Side-chain replacements in a minibinder against N-acetylglutamate synthase

The target, bacterial N-acetylglutamate synthase or one domain of it: MKYHHKQFRAVQNTKNGETSTDTVFTYYQHGKILTGDYSGGQILKGHLIGLVDENGQIDMRYHQINTKGELMTGTCFSKPEIMPNGKIRLHEIWEWTSGDRSKGTSILEEL

The starting binder, 80 residues with three helices: QQNLFSPAENRRLYNLAMRRFRRLMRRLARRARRSGGGSGVLSAAARRRMRRMFEDAARRALEEGDTRALLTLAYFAADQ

A model of the two together, with the target as the first chain:
Amino acid sequence: MKYHHKQFRAVQNTKNGETSTDTVFTYYQHGKILTGDYSGGQILKGHLIGLVDENGQIDMRYHQINTKGELMTGTCFSKPEIMPNGKIRLHEIWEWTSGDRSKGTSILEEL
Amino acid sequence: QQNLFSPAENRRLYNLAMRRFRRLMRRLARRARRSGGGSGVLSAAARRRMRRMFEDAARRALEEGDTRALLTLAYFAADQ
């Protein structure tokens, strides 16, 4: 399992996103099914579910409640890179499916 | 620091990211044909959605002079 029991931290996001360096993700994987929980910064509670392909790419959906009490939803495609230290960096393109429905990019790094 | 590079340099990054992304899309389509559309590969609908999301994010990053987003997109599209 490539992602099972791994944690990630958001290290970059475009300004229209809600994750920050205070946001921590915990991933679980069973076969090709990925699930995760996250919180921190502007995010009180977030959850994601996704499909992992044979190369570790992830097609995911997420929903989160922010510190303003708003329910935000979106989609994300995530691609892994193995860093020199052997840990995973995730390069992401994402889209809000709520609010202004804008799109952005982000980077997560394994803790 | 969005404006780490000049507009011309950011356009070069945009062009690189788009070239890499087109190559990625061809590779994903080939994988889908070989698998017969089975599990473990992105569906045609998912690939169309990825293309729209990538292209829109790339245009936004170029318009805003957001070098870091352009770099993220280039890495997203790169071969592993």
């Amino acid at each position: 399992m490539k992602y099972h029991h791994k944690q990630f931290r958001a290290v970059q996001n475009t300004k229209n996103g809600e994750t920050s360096t205070d946001t921590v993700f915990t991933y679980y994987q069973h076969g090709k099914i990925l699930t995760g929980d996250y919180s921190g910064g502007q995010i009180l509670k977030g959850h994601l579910i996704g499909l992992v392909d044979e190369n570790g790419q992830i097609d995911m959906r997420y929903h989160q409640i922010n510190t303003k009490g708003e329910l935000m939803t979106g989609t994300c495609f995530s691609k892994p890179e193995i860093m020199p230290n052997g840990k995973i960096r995730l390069h992401e393109i994402w889209e809000w499916t709520s609010g202004d429905r804008s799109k952005g990019t982000s980077i997560l790094e394994e803790l | 620091q969005q404006n780490l590079f000049s507009p011309a340099e950011n356009r070069r990054l945009y062009n690189l990211a788009m070239r890499r992304f087109r190559r990625l899309m061809r590779r994903l389509a080939r994988r889908a044909r070989r698998s017969g559309g089975g599990s473990g590969v992105l569906s045609a609908a998912a690939r169309r959605r990825m293309r729209r999301m990538f292209e829109d994010a790339a245009r936004r990053a170029l318009e805003e002079g957001d070098t870091r987003a352009l770099l993220t997109l280039a890495y997203f599209a790169a071969d592993q």

The site lies mostly on the target's strands, where hydrophobic F77, I93 and I107 sit among charged residues such as D59, R61, K79, E95 and K103. The binder meets it mainly through helices 2 and 3. All structures and binding outcomes here are computed, and none has been tested experimentally. Each step alters the working design, the best binder so far.

Problem 1. Is binding impaired by R49K+E64R+Y75R?

Solution. Yes, predicted binding is severely impaired. In the starting binder, R49 on helix 2 forms a salt bridge with target D59 and rests against F77, close to the like-charged R61. Binder Y75 on helix 3 touches target H91, while binder E64 has no steady partner. The variant cannot be placed reliably, so no single replacement can be blamed, and none is kept.

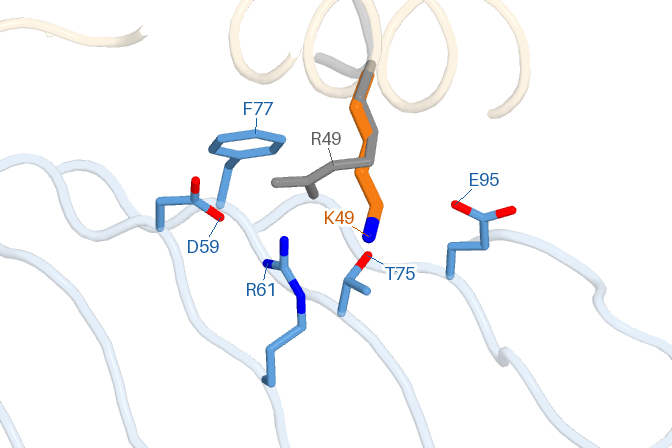
R49K near target D59, R61 and F77, with the variant laid onto the earlier pose (old side chain gray, new orange, target residues blue). Throughout, dashed lines are the polar contacts of just the one model drawn; the text follows the consensus of the predictions, so the two can differ.

Problem 2. Would you expect L24Y+A78S to destabilise the complex?

Solution. Yes, the complex is predicted to be less stable, and the pair is dropped. On binder helix 1, L24 only grazes target Q57 and K79, whereas tyrosine hydrogen-bonds to the first and leans on the second. Loop position 78 keeps its backbone hydrogen bond to target K79, but binder F76 loses touch with target E92. New contacts need not add up to a better interface.

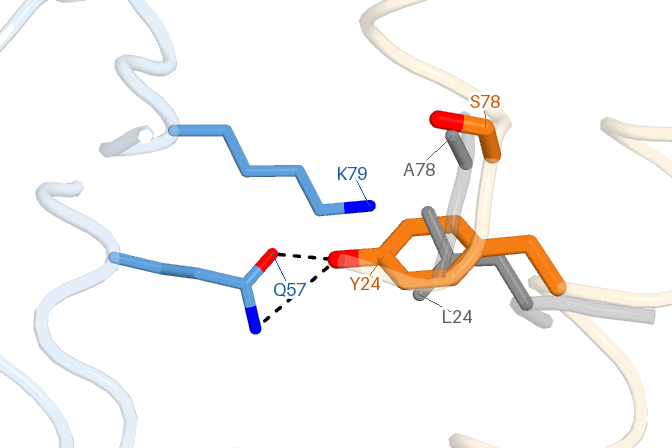
L24Y+A78S beside target Q57 and K79.

Problem 3. Is M50W an upgrade?

Solution. No, it is a large predicted downgrade. Binder M50 on helix 2 lies against target F77, and with tryptophan no dependable binding arrangement emerges. The rigid double ring is probably too bulky for a space that flexible methionine fits, and M50 stays.

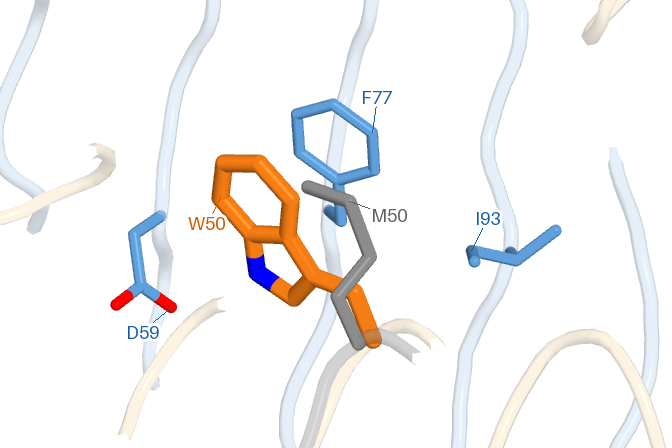
M50W with target D59, F77 and I93.

Problem 4. Is R49Y bad news for binding?

Solution. Yes, modelled binding suffers badly, so R49 stays. The variant's position on the target is uncertain, leaving only an inference: tyrosine might cover target F77, but it lacks the positive charge to pair with D59.

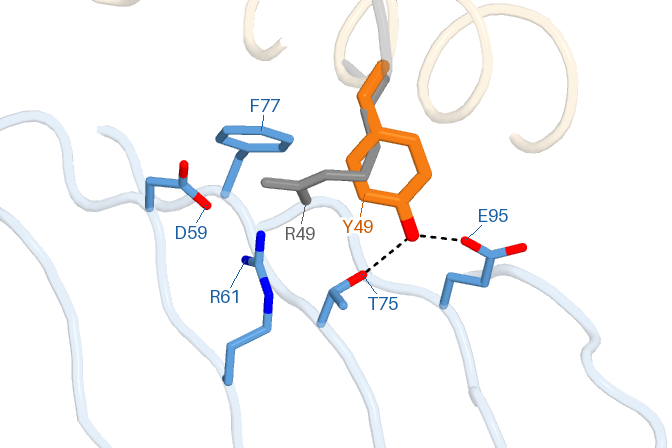
R49Y near target D59, R61 and F77.

Problem 5. Is binding impaired by F76L?

Solution. Yes, it is predicted to be greatly impaired. Binder F76 on helix 3 nestles among target F77, K79, H91, E92 and I93, and its backbone hydrogen-bonds to K79. The leucine variant finds no convincing fit and is discarded. A smaller, nonaromatic side chain presumably cannot fill this broad patch.

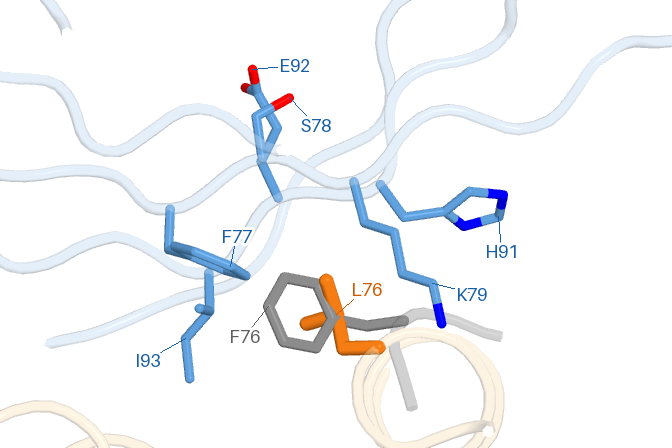
F76L among target F77, K79, H91 and I93.

Problem 6. Would you expect R31Y to destabilise the complex?

Solution. No, computed stability stays about the same. On binder helix 1, R31 skims target E54, N55 and Q57. Tyrosine rests on E54 and hydrogen-bonds to it, while binder V41 gains contact with target Q57 and D59. The contacts do not explain why these additions bring no benefit. The working design keeps R31.

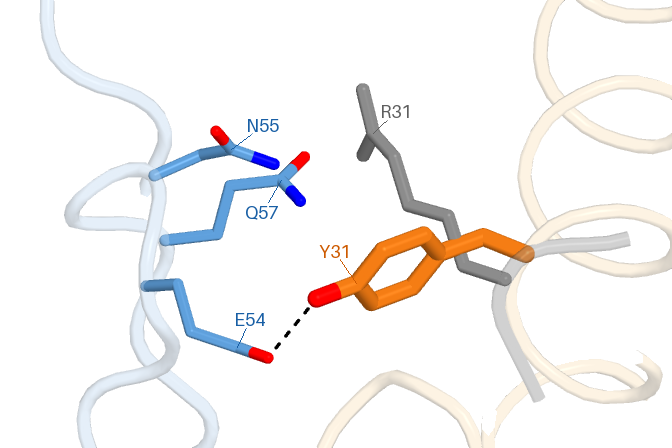
R31Y beside target E54, N55 and Q57.

Problem 7. Is N3Q+V41G+A78S an upgrade?

Solution. Yes, a predicted upgrade, and all three loop replacements enter the working design. Position 3 has no steady target contact either way, G41 gives up valine's faint touch on target D53 and E54, and S78 keeps the backbone bond to target K79. Binder R27 no longer sits near that lysine, which may ease repulsion, although binder F76 loses contact with target H91 and E92. The gain has no clear single source; A78S was also part of the rejected pair in step 2.

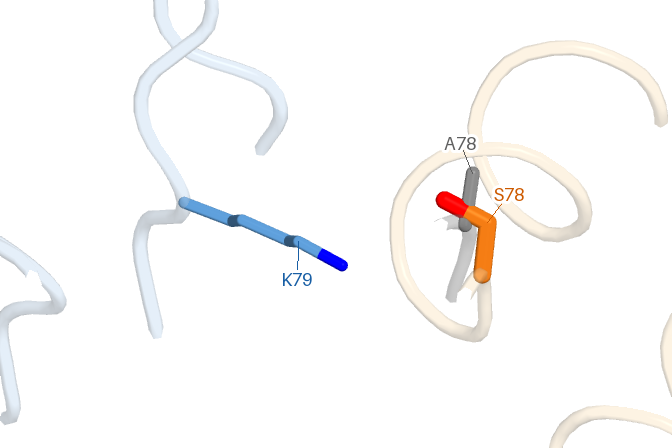
A78S next to target K79.

Problem 8. Is R49N bad news for binding?

Solution. Yes, predicted binding falls sharply, and the replacement is rejected. Asparagine still touches target F77 but loses arginine's salt bridge to D59 and its hydrogen bond to T75. Binder A57 also leaves target G104, while binder T72 gains a hydrogen bond to target Q12. The short, neutral side chain seems a poor substitute for a long, charged one.

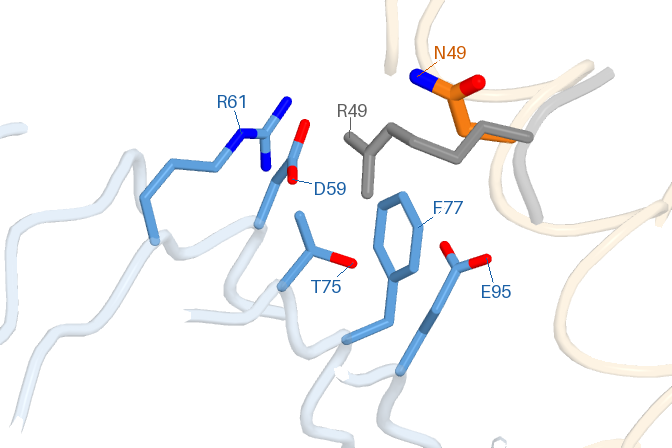
R49N with target D59, T75 and F77.

Problem 9. Is binding impaired by G40N?

Solution. No, modelled binding is roughly preserved. This binder loop glycine only brushes target E54, and asparagine is just as loosely placed by K32, D53 and E54. Neither appears to contribute much, and G40 remains.

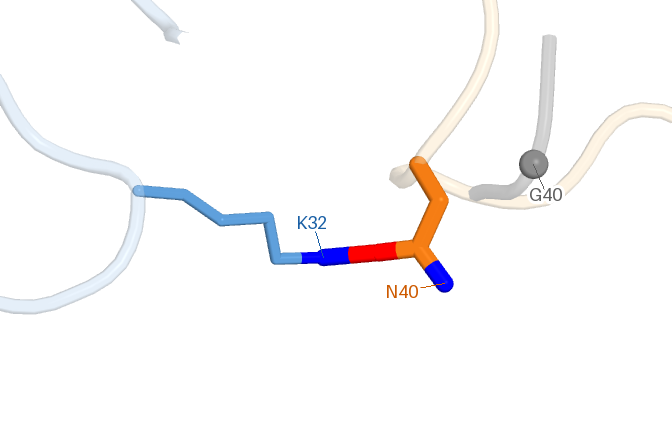
G40N near target K32.

Problem 10. Would you expect D56E+Y75A to destabilise the complex?

Solution. No, the complex is predicted to be stabilised, and both replacements are carried forward. On binder helix 2, the longer E56 retains the packing and salt bridge with target K103. On helix 3, A75 still meets target H91 but sheds tyrosine's contact with E81. Binder T72 now hydrogen-bonds to target Q12 and touches I107, though binder S78 loses its bond to target K79 and binder R27 returns near that charge. Less bulk may let helix 3 settle better, but neither replacement is tested alone.

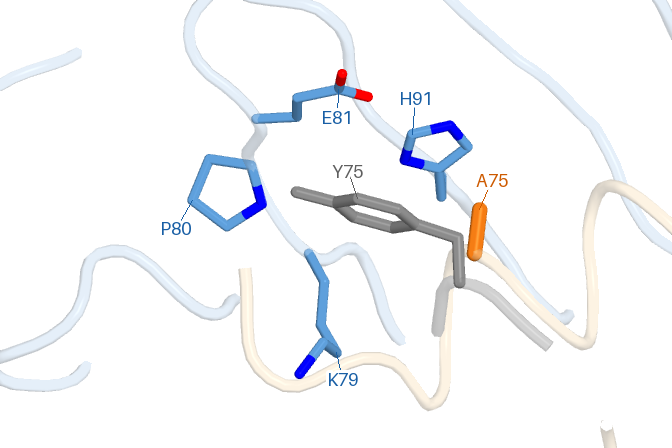
Y75A with target K79, P80, E81 and H91.

Problem 11. Is R49P+R68E an upgrade?

Solution. No, the prediction is a steep downgrade, and neither is adopted. Beforehand, binder R49 pairs with target D59, and binder R68 on helix 3 contacts target Q12 through packing and a backbone hydrogen bond. Afterwards there is no trustworthy model of the complex. Proline removes a charge and probably disturbs helix 2, but its effect cannot be separated from the charge reversal at 68.

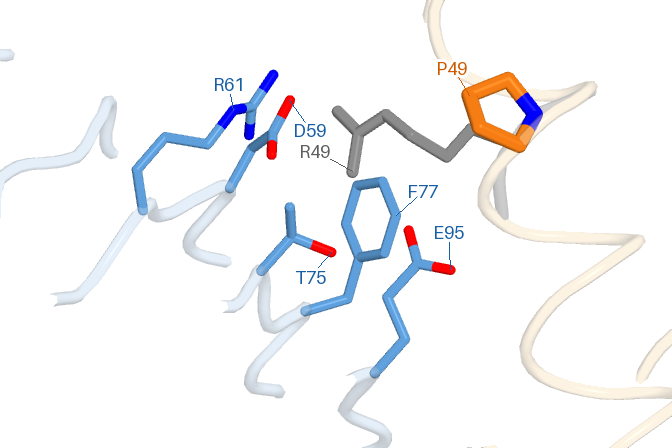
R49P near target D59, R61 and F77, with the variant overlaid on the earlier pose.

Problem 12. Is R49L bad news for binding?

Solution. Yes, binding is expected to suffer greatly, and arginine is retained. Leucine keeps contact with target F77 but cannot form the salt bridge to D59. Binder L42 also slips off F77 and binder E56 approaches the like-charged target E95, although binder S78 regains its backbone bond. Hydrophobic contact alone appears insufficient at 49.

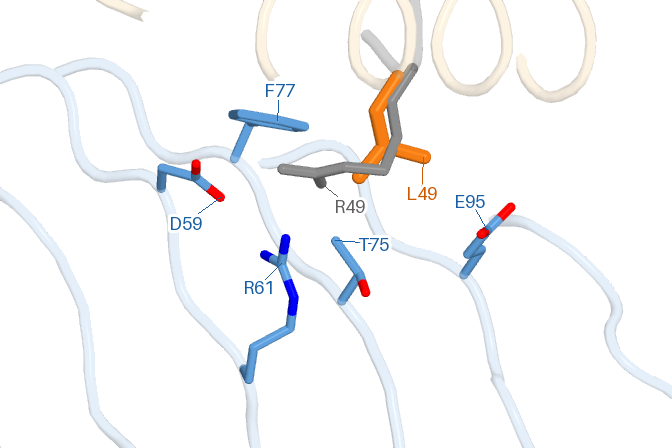
R49L with target D59, F77 and E95.

Problem 13. Is binding impaired by M53I?

Solution. Not at all; predicted binding is enhanced, and I53 joins the working design. Like methionine, this helix 2 residue lies across target F77, I93, W94 and E95, and it now reaches K103 too. Binder S78 recovers its backbone bond to target K79, while binder F76 loses contact with target E92. The branched, less flexible side chain may fit the strands more snugly.

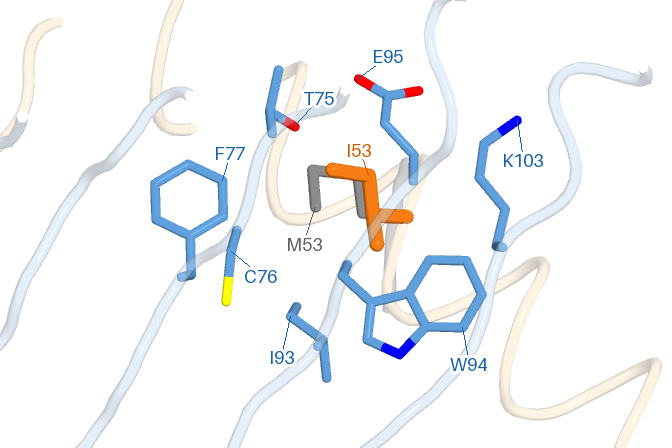
M53I among target F77, I93, W94, E95 and K103.

Problem 14. Would you expect L42Y+R49I to destabilise the complex?

Solution. Yes, the modelled complex is strongly destabilised, and the pair is set aside. In the binder loop, Y42 adds target Q57 and D59 to leucine's contact with F77. Binder I49 still touches F77, but the salt bridge is gone. That loss is the likely cause given the single replacements at 49, though Y42 is never tested separately.

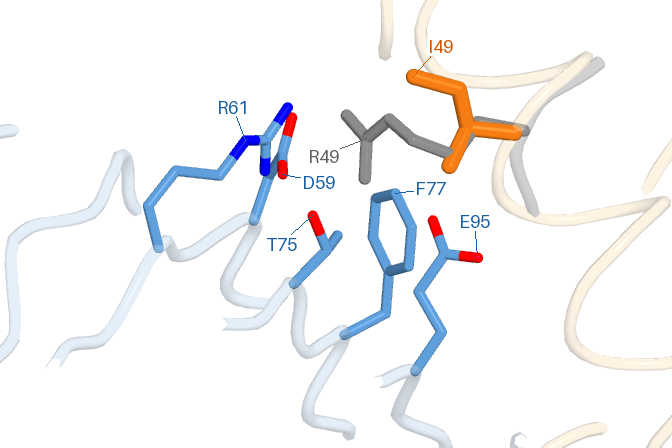
R49I beside target D59, R61 and F77.

Problem 15. Is A69L+S78Q an upgrade?

Solution. No, it is computed to be a major downgrade and is not kept. Little changes locally: L69 on binder helix 3 only skims target T14 and T105, much as alanine does, and binder Q78 preserves the backbone bond to target K79. Farther away, binder I53 loses target F77 and W94, and binder A57 loses target G104, while binder L24, G40 and A46 gain contacts. The binder may have shifted at the expense of its central packing.

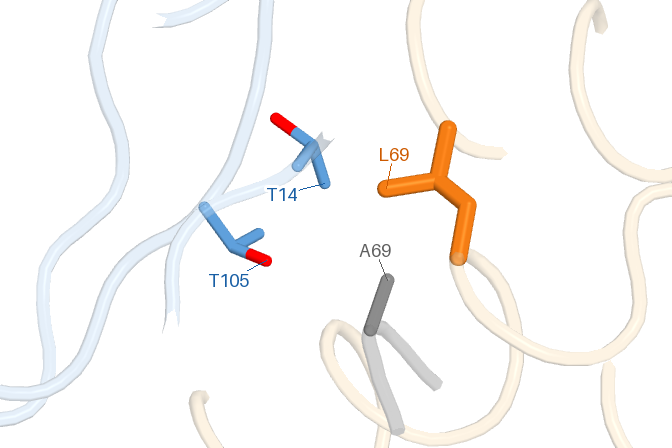
A69L near target T14 and T105.

Problem 16. Is D79E bad news for binding?

Solution. No, the predicted news is neutral. Near the binder's end, either acid makes only glancing contact with target K79, so the extra length seems to add nothing. The working design keeps D79.

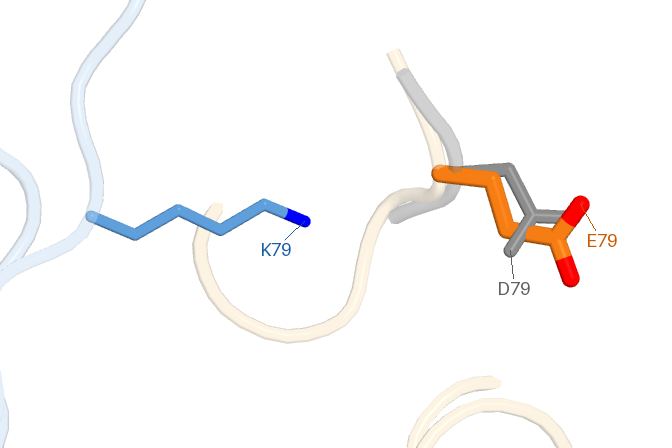
Binder D79E next to target K79.

Problem 17. Is binding impaired by R68K?

Solution. No, it is expected to be about preserved. Lysine rests against target Q12 as arginine does, suggesting that either long, positive side chain serves here. R68 stays in place.

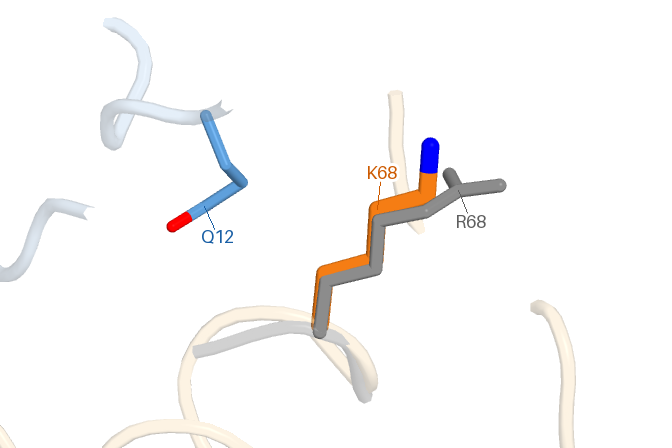
R68K beside target Q12.

Problem 18. Would you expect I53M+R68E+F76Y to destabilise the complex?

Solution. Yes, predicted stability drops a long way, and the working design is unchanged. Binder M53 undoes step 13 and loses target K103, while binder E68 all but lets go of target Q12. Binder Y76 keeps phenylalanine's contacts, though its hydroxyl could be costly to bury. How the three share the loss is unresolved.

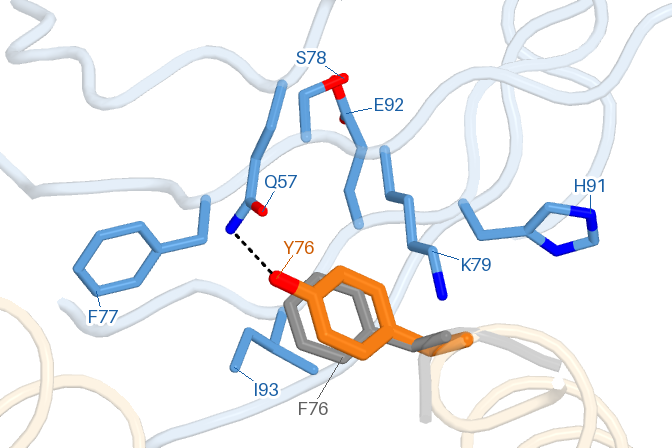
F76Y among target F77, K79, H91 and I93.

The best design overall comes from step 13. It carries N3Q+V41G+M53I+D56E+Y75A+A78S, has a confidently modelled interface, and is predicted to bind far better than the start.

Its sequence: QQQLFSPAENRRLYNLAMRRFRRLMRRLARRARRSGGGSGGLSAAARRRMRRIFEEAARRALEEGDTRALLTLAAFASDQ

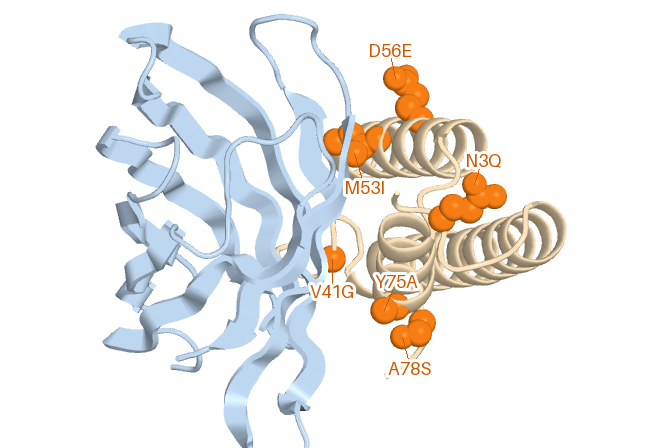
The whole final complex, with the target pale blue, the binder pale orange and side chains that differ from the start as orange spheres.

Against this target, the predictions favour a closely fitted hydrophobic centre over target F77 and I93, supplied by binder L42, M50, I53, F54 and F76. They prefer methionine to tryptophan at 50, isoleucine to methionine at 53, and phenylalanine to leucine at 76.

Around that centre they favour complementary charges, above all binder R49 facing target D59. Every variant without that arginine fares far worse, although lysine, proline and isoleucine appear only alongside other replacements. Binder R52 and E56 add salt bridges to target E95 and K103. On helix 3, the favoured arrangement has arginine or lysine at 68 and threonine at 72 meeting target Q12, with a small alanine at 75, whose benefit is seen only together with E56.

The predictions argue against neutral side chains at 49, extra bulk at 50, loss of the ring at 76, and combinations that trade central packing for new contacts at the rim.